Target: Reverse transcriptase RNase H-like domain-containing protein from unclassified Closterium peracerosum-strigosum-littorale complex, possibly a single domain of it.

Target sequence: MSPPVLRISDPNRPYEFVTDVSDIAIGAVLLKDFGDGLQPVAYESRKLQGAEKNYAVHDKEMLAIVHAFKTWRCCLTGADVTVRTDHKSLQYLRAQPNLNPRQIRWLDFLESNFHYTITYKRGANNIADALTRPTVHTAAILIAQSNPLLT

Starting minibinder sequence: RRRRRMNELDKFLIGMLIRTIREYGLPYSDSAGLRASRGEAPVRIEATDNPDIPRVTFDGFVYYYDLDTEEFYEA

Computed backbone of the complex, before any changes:
Amino acid sequence: MSPPVLRISDPNRPYEFVTDVSDIAIGAVLLKDFGDGLQPVAYESRKLQGAEKNYAVHDKEMLAIVHAFKTWRCCLTGADVTVRTDHKSLQYLRAQPNLNPRQIRWLDFLESNFHYTITYKRGANNIADALTRPTVHTAAILIAQSNPLLT
Amino acid sequence: RRRRRMNELDKFLIGMLIRTIREYGLPYSDSAGLRASRGEAPVRIEATDNPDIPRVTFDGFVYYYDLDTEEFYEA
């Protein structure tokens, strides 16, 4: 058995993930609170493909969210999920007028399968202004296989 | 097997990890266990004297990540 197995084990323990996009890729970092604060437990990235390379930034950010939910569907189904994004308008996705057909399909997928909230994050510089410097630590972060929670 | 330098996808992913760790106020940690369980070379992220420029070791190659420019440079 590959440790850790991140099948849904406790729906009262929230998941959180952060997404990011660039000109070449989308990705996400999954965090879980095991009772002592959020810890990174998985990450995923992939290259943008085909027409995706030409998506507007808003759509690339939404794609990254959808991809994260698909990647981690088995552990995120039935959980309370917080998604952190650096696109403020995504917080109001459910209330957006004039969604295009792609956005409607993505929203339908998310709303039909998951219980989640999208929260705006500021850039790393804004958050980092409140923090002191990390020190090197020996503790390892155990993370599931790259795609162990998905079918 | 032969060691390899980070490609652009690796840089995207490791940069995202570093920014996430910093954003959440977490200590840098050895991610070697994560990479080893996936059959990949270990990735280690360590603090330096400059809190905005952690050191990254990827498959034995050493890099520095500048949190302000969001770029890697090789040691």

Every structure and binding effect described here is predicted by computation, not measured.

## Candidate 1

Problem: What does F12L/Y24E do in the binder's first helix?

Solution: Computed binding drops sharply, leaving no reliable pose. In the parent sequence, Phe12 lies against target Asp20 to Ser22, Ala25 to Gly27 and Ser45. Tyr24 hydrogen-bonds to target Glu16 and contacts Val18, Leu31 and Leu38. Both rings are lost, and the new glutamate may repel Glu16, but the two effects cannot be separated.

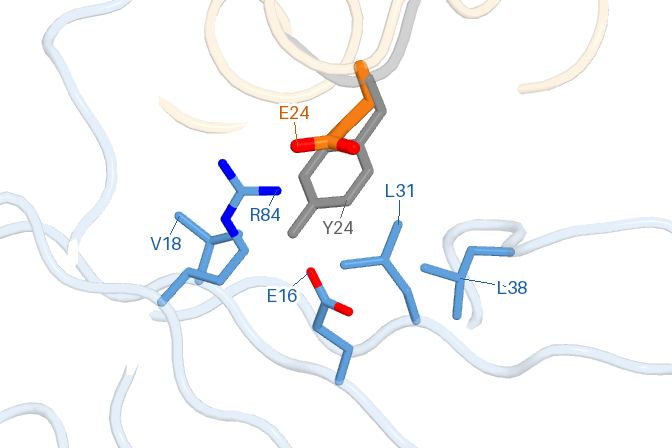
Y24E near target Glu16, Val18, Leu31 and Leu38, with the old side chain gray, the new one orange and target residues blue. Each close-up shows one of several predicted models, with close polar atoms joined by dashes; the description keeps to bonds found in a majority of the models.

## Candidate 2

Problem: How does L9Q/S29Y, spanning the first helix and a loop, fare?

Solution: It scores far below the parent sequence and cannot be placed with confidence. Binder Leu9 normally rests against target Arg46 and Lys47, and Ser29 against target Ile141. Either a polar glutamine replacing leucine or a bulky tyrosine replacing serine could be responsible.

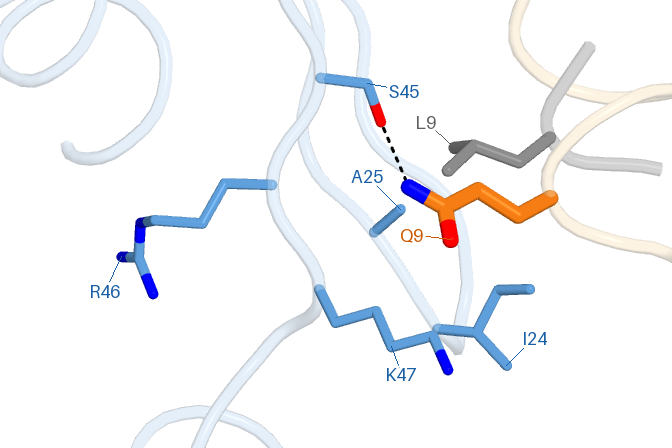
L9Q beside target Ser45, Arg46 and Lys47.

## Candidate 3

Problem: What is the effect of F12I alone?

Solution: The mutation is predicted to be strongly deleterious. The binder adopts a different pose, in which Ile12 meets target Ile24 instead of the broad patch around Gly27. Hydrophobicity alone seems insufficient: a branched side chain probably cannot cover that surface as a flat ring does.

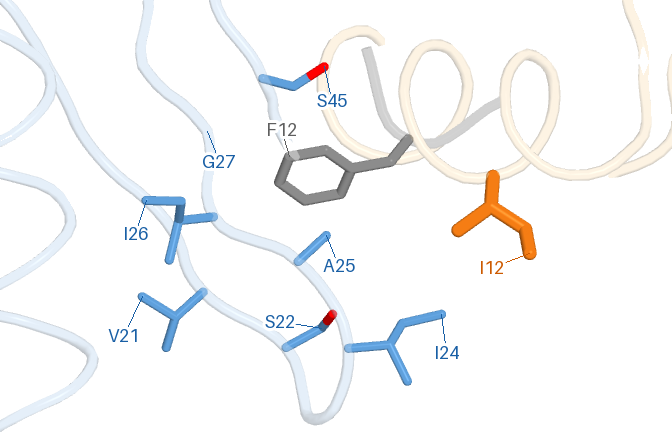
F12I with target Ser22, Ile24, Ala25 and Gly27.

## Candidate 4

Problem: How does the first helix respond to R19A?

Solution: The modelled interaction gets weaker. Binder Arg19 forms a salt bridge with target Asp20, whereas Ala19 makes no lasting contact and the pose moves. Losing the charge pair is the likely cost.

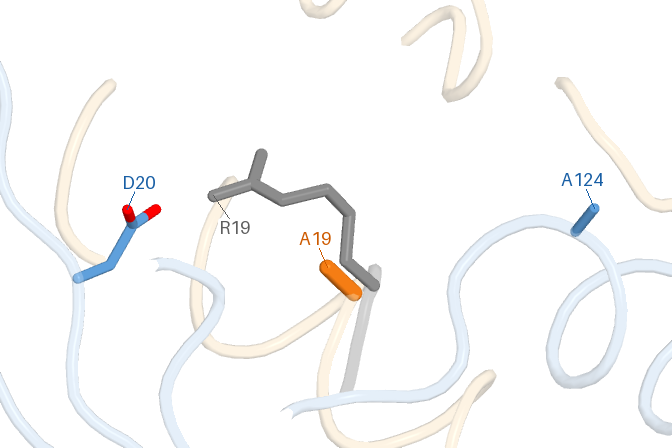
R19A near target Asp20.

## Candidate 5

Problem: What follows from the loop mutation D30A?

Solution: Computed binding goes up, and this becomes the parent sequence. Binder Asp30 only grazes target Ala139 and Ala140, but in the adjusted pose Ala30 sits against target Pro40. Binder Leu34 also gains contact with Pro40 and Val41, and binder Ser37 hydrogen-bonds to target Glu44. Removing a charge that is costly to bury may let the loop settle on this nonpolar surface.

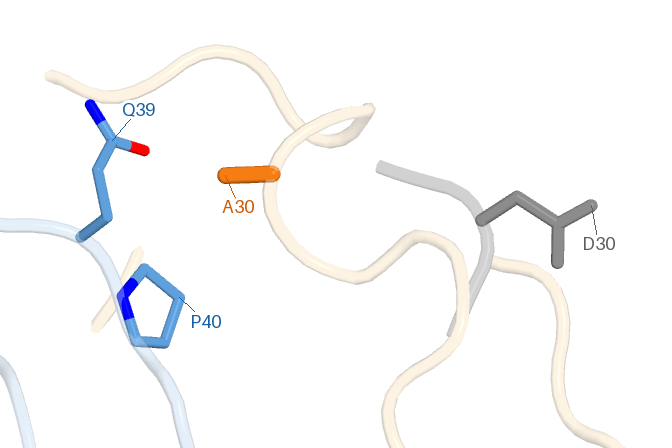
D30A beside target Gln39 and Pro40.

## Candidate 6

Problem: What does A36N do further along the loop?

Solution: The calculation strongly disfavors it and finds no dependable pose. Binder Ala36 lies against target Tyr43 in the parent sequence. Asparagine is larger and needs hydrogen-bond partners, so it may fit poorly where a methyl group meets the ring.

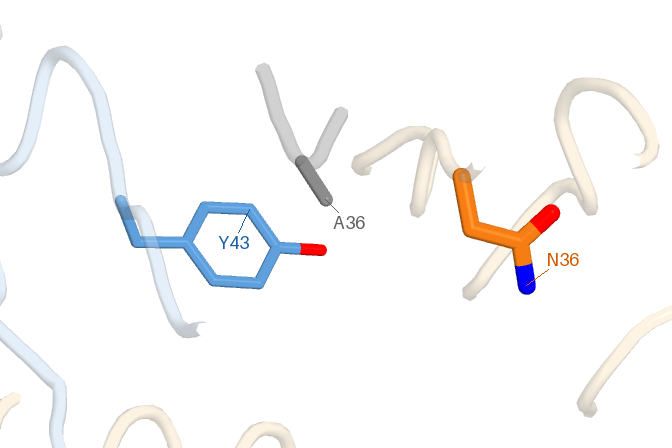
A36N next to target Tyr43.

## Candidate 7

Problem: How does the helix mutation M16Q compare?

Solution: It scores far below the parent sequence, with the binder's placement left uncertain. Binder Met16 lies across target Asp20, Gly27, Ala28 and Val29. Glutamine has a similar length, which suggests that the difficulty is burying a polar amide on this largely nonpolar strand surface.

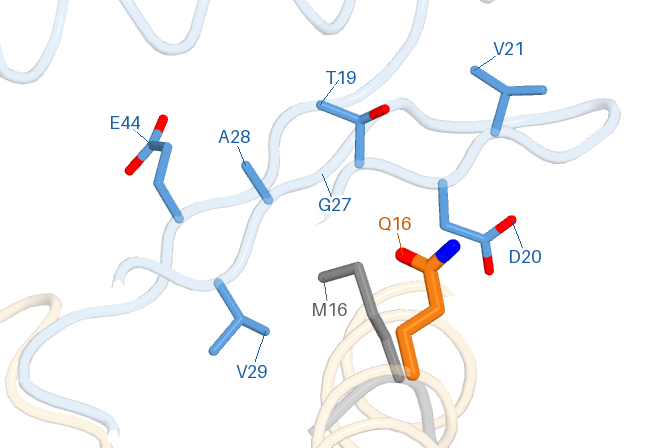
M16Q among target Asp20, Gly27, Ala28 and Val29.

## Candidate 8

Problem: What happens with L34W in the loop?

Solution: Computed binding goes down. Binder Leu34 contacts target Pro40, Val41 and Tyr43, while Trp34 keeps Tyr43 and trades the others for Ala42. The pose shifts, separating binder Leu9, Leu13 and Ala36 from target Arg46, Ser45 and Tyr43, respectively. The large indole seems to fit only by displacing other parts of the binder.

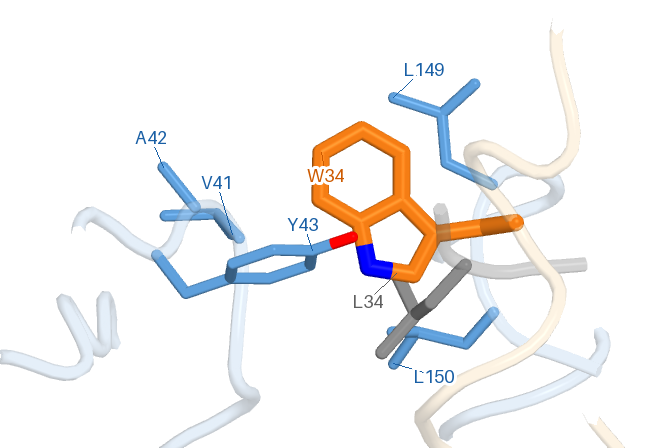
L34W with target Val41, Ala42 and Tyr43.

## Candidate 9

Problem: What is the result of F12Y/Y24R?

Solution: The modelled interaction gets much weaker, and no convincing pose emerges. Tyrosine adds a hydroxyl where binder Phe12 fits against the target's Gly27 patch. Arginine replaces binder Tyr24, which in this parent sequence hydrogen-bonds to target Glu16 and Arg84 and covers Val18, Leu31 and Leu38. Either mutation, or both, could account for the drop.

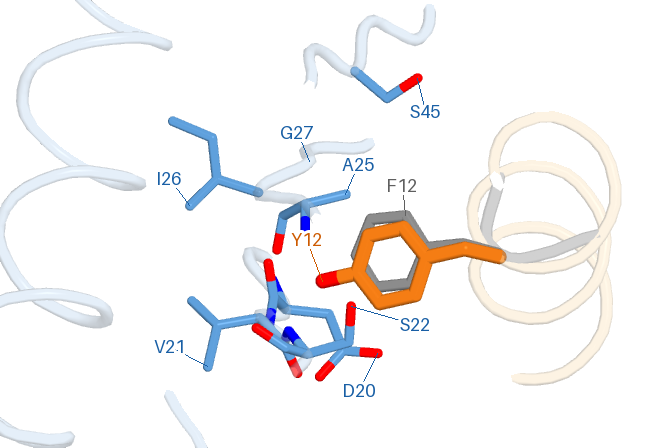
F12Y near target Asp20, Ser22, Gly27 and Ser45.

## Candidate 10

Problem: How does the charge reversal R19E fare?

Solution: It is predicted to be strongly deleterious, with no trustworthy pose. Binder Arg19 pairs with target Asp20, and glutamate would put like charges together. Repulsion on top of a lost salt bridge plausibly explains why the penalty is larger than for alanine.

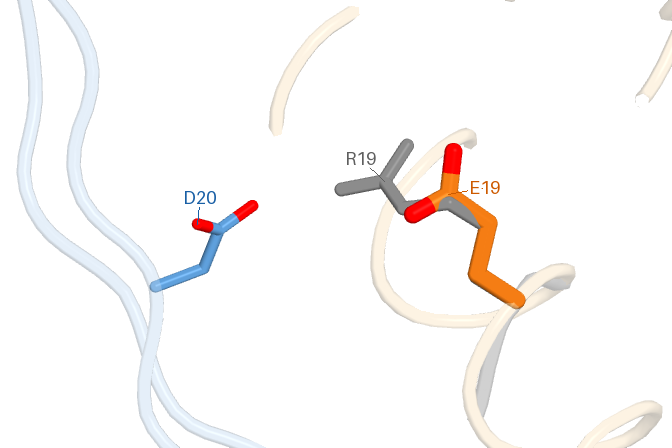
R19E beside target Asp20.

## Candidate 11

Problem: What does A30V change in the loop?

Solution: The mutation is predicted to be neutral, so the parent sequence keeps Ala30. Valine also rests on target Pro40, though the pose shifts. Binder Leu17 and Ala36 leave target Tyr43, and binder Ser37 loses its hydrogen bond to target Glu44. Either small nonpolar residue appears acceptable; the contacts do not explain why these losses cost so little.

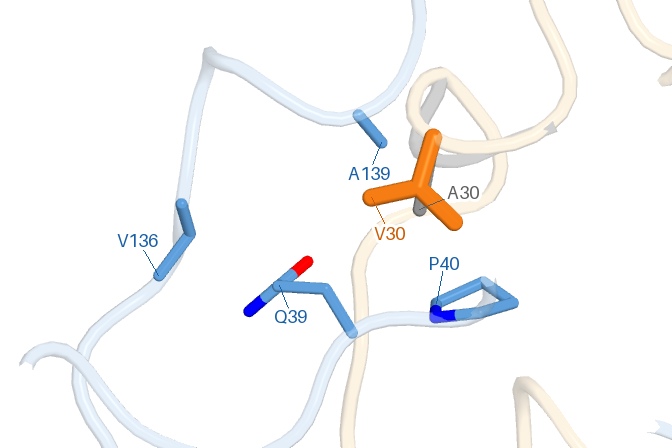
A30V near target Gln39 and Pro40.

## Candidate 12

Problem: What does the calculation make of F12M?

Solution: It is heavily disfavored. As with isoleucine, the binder takes another pose, and Met12 contacts target Ile24 instead of the patch under Phe12. A flexible hydrophobic chain apparently cannot stand in for the rigid ring either.

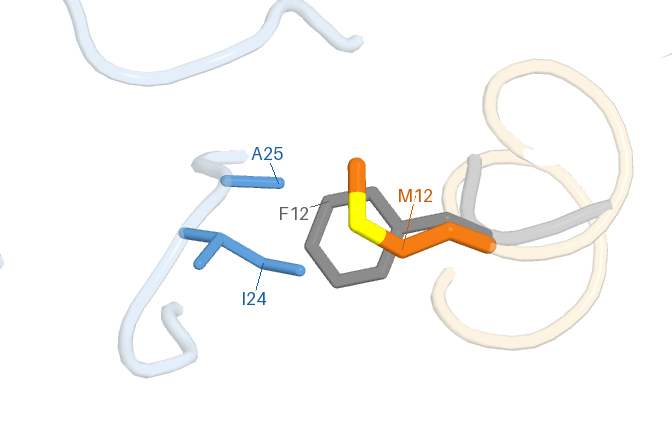
F12M with target Ile24 and Ala25.

## Candidate 13

Problem: How does the loop respond to L26V?

Solution: The candidate scores below the parent sequence. Binder Leu26 only brushes target Leu38, Gln39 and Pro40, while Val26 sits directly against Pro40. However, the pose moves, and binder Ala30, Ala36 and Ser37 lose their contacts with target Pro40, Tyr43 and Glu44, respectively. Leucine may help shape the loop despite its light contact.

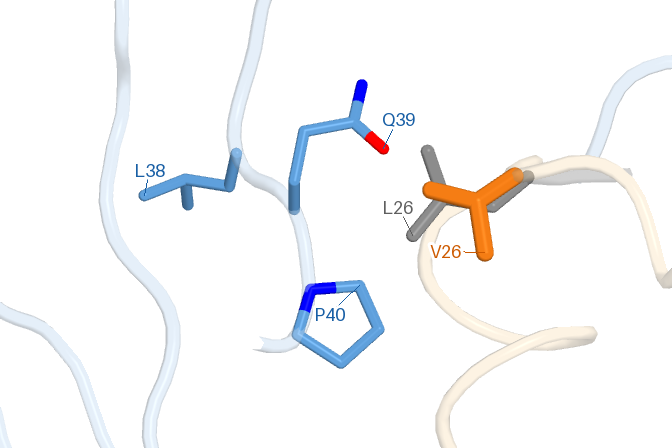
L26V beside target Leu38, Gln39 and Pro40.

## Candidate 14

Problem: What does L13A/T20V do in the first helix?

Solution: Computed binding goes up sharply, and both mutations enter the parent sequence. Binder Thr20 contacts only target Val29, whereas Val20 reaches Val18, Val29 and Leu31. Ala13 retains leucine's contact with target Tyr43 but gives up Ser45, which binder Leu9 now meets. The hydrogen bond from binder Ser37 to target Glu44 is lost.

Valine replaces a hydroxyl with a methyl, which should suit that hydrophobic cluster, and alanine may let the helix sit closer. Neither is tried alone, so the gain belongs to the pair.

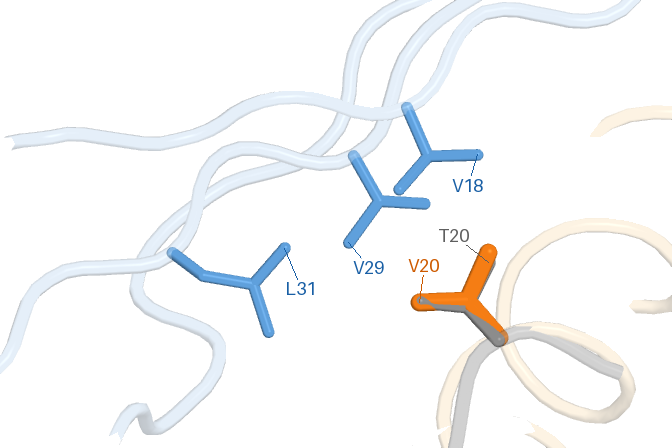
T20V among target Val18, Val29 and Leu31.

## Candidate 15

Problem: What is the effect of L17I in the same helix?

Solution: It scores about level with the parent sequence, which keeps Leu17. Leucine touches target Val29 and Tyr43, and isoleucine only Tyr43. In the shifted pose, binder Leu34 gains target Ala42, and binder Arg35 forms backbone hydrogen bonds with target Val41 and Tyr43. These gains may offset the loss.

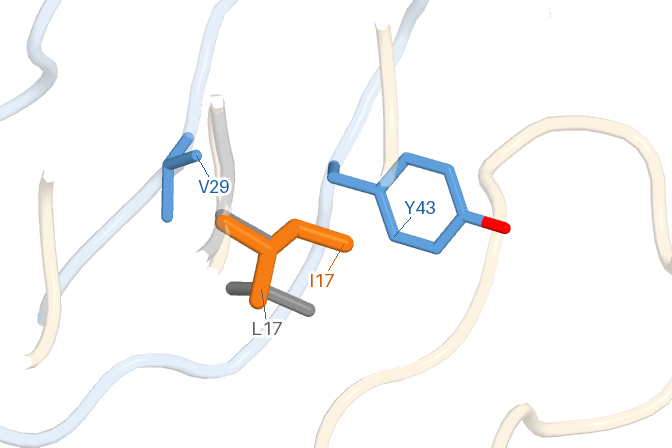
L17I with target Val29 and Tyr43.

## Candidate 16

Problem: How does F12K compare with the parent sequence?

Solution: The modelled interaction becomes far weaker. The pose shifts, and Lys12 merely skims target Asp20, Ser22 and Ala25, where Phe12 makes broad contact. Any attraction to Asp20 seems too small to make up for the missing ring.

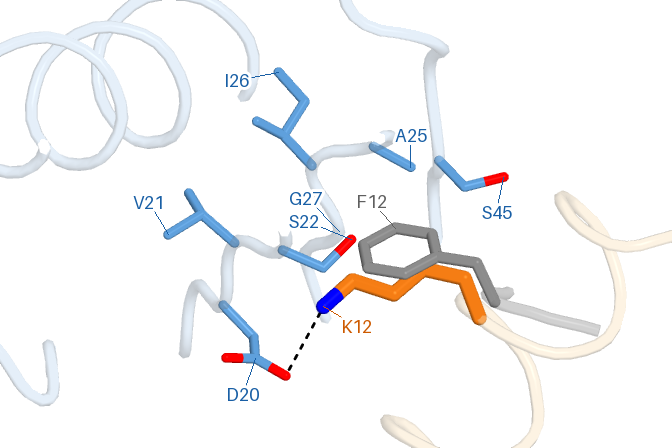
F12K near target Asp20, Ser22, Ala25 and Gly27.

## The resulting design

Candidate 14, carrying L13A/T20V/D30A, is the best overall. It scores far above the starting design, and its interface is predicted with confidence.

Final sequence: RRRRRMNELDKFAIGMLIRVIREYGLPYSASAGLRASRGEAPVRIEATDNPDIPRVTFDGFVYYYDLDTEEFYEA

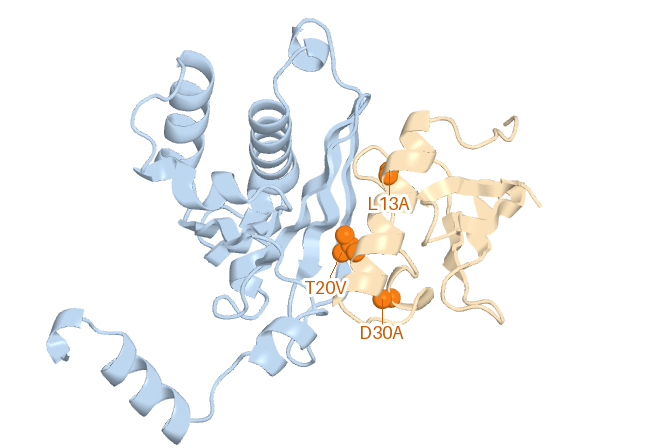
The final complex, with the target pale blue, the binder pale orange and side chains that differ from the start as orange spheres.

## What the predictions favor

The predictions favor a largely hydrophobic helix face laid across the target's strands. Binder position 12 calls for phenylalanine over the patch around target Gly27; isoleucine, methionine and lysine all score far lower. Position 16 favors methionine over polar glutamine near target Val29, and position 19 favors arginine paired with target Asp20, with an acid especially to be avoided.

Alanine at binder position 13 and valine at 20 are favored together, facing target Tyr43 and the Val18, Val29 and Leu31 cluster, respectively. Position 17 accepts leucine or isoleucine. Binder Leu9, against target Ser45 to Lys47, and Tyr24, hydrogen-bonded to target Glu16, are reasonable to keep, although each is only replaced alongside another mutation.

In the binder's loop, the calculation prefers modest nonpolar side chains along target Pro40 to Tyr43: alanine or valine at 30, leucine at 26 and 34, and alanine at 36. Binder Ser37 adds backbone hydrogen bonding to target Tyr43. The residues to avoid here, by prediction, are aspartate at 30, valine at 26, tryptophan at 34 and asparagine at 36.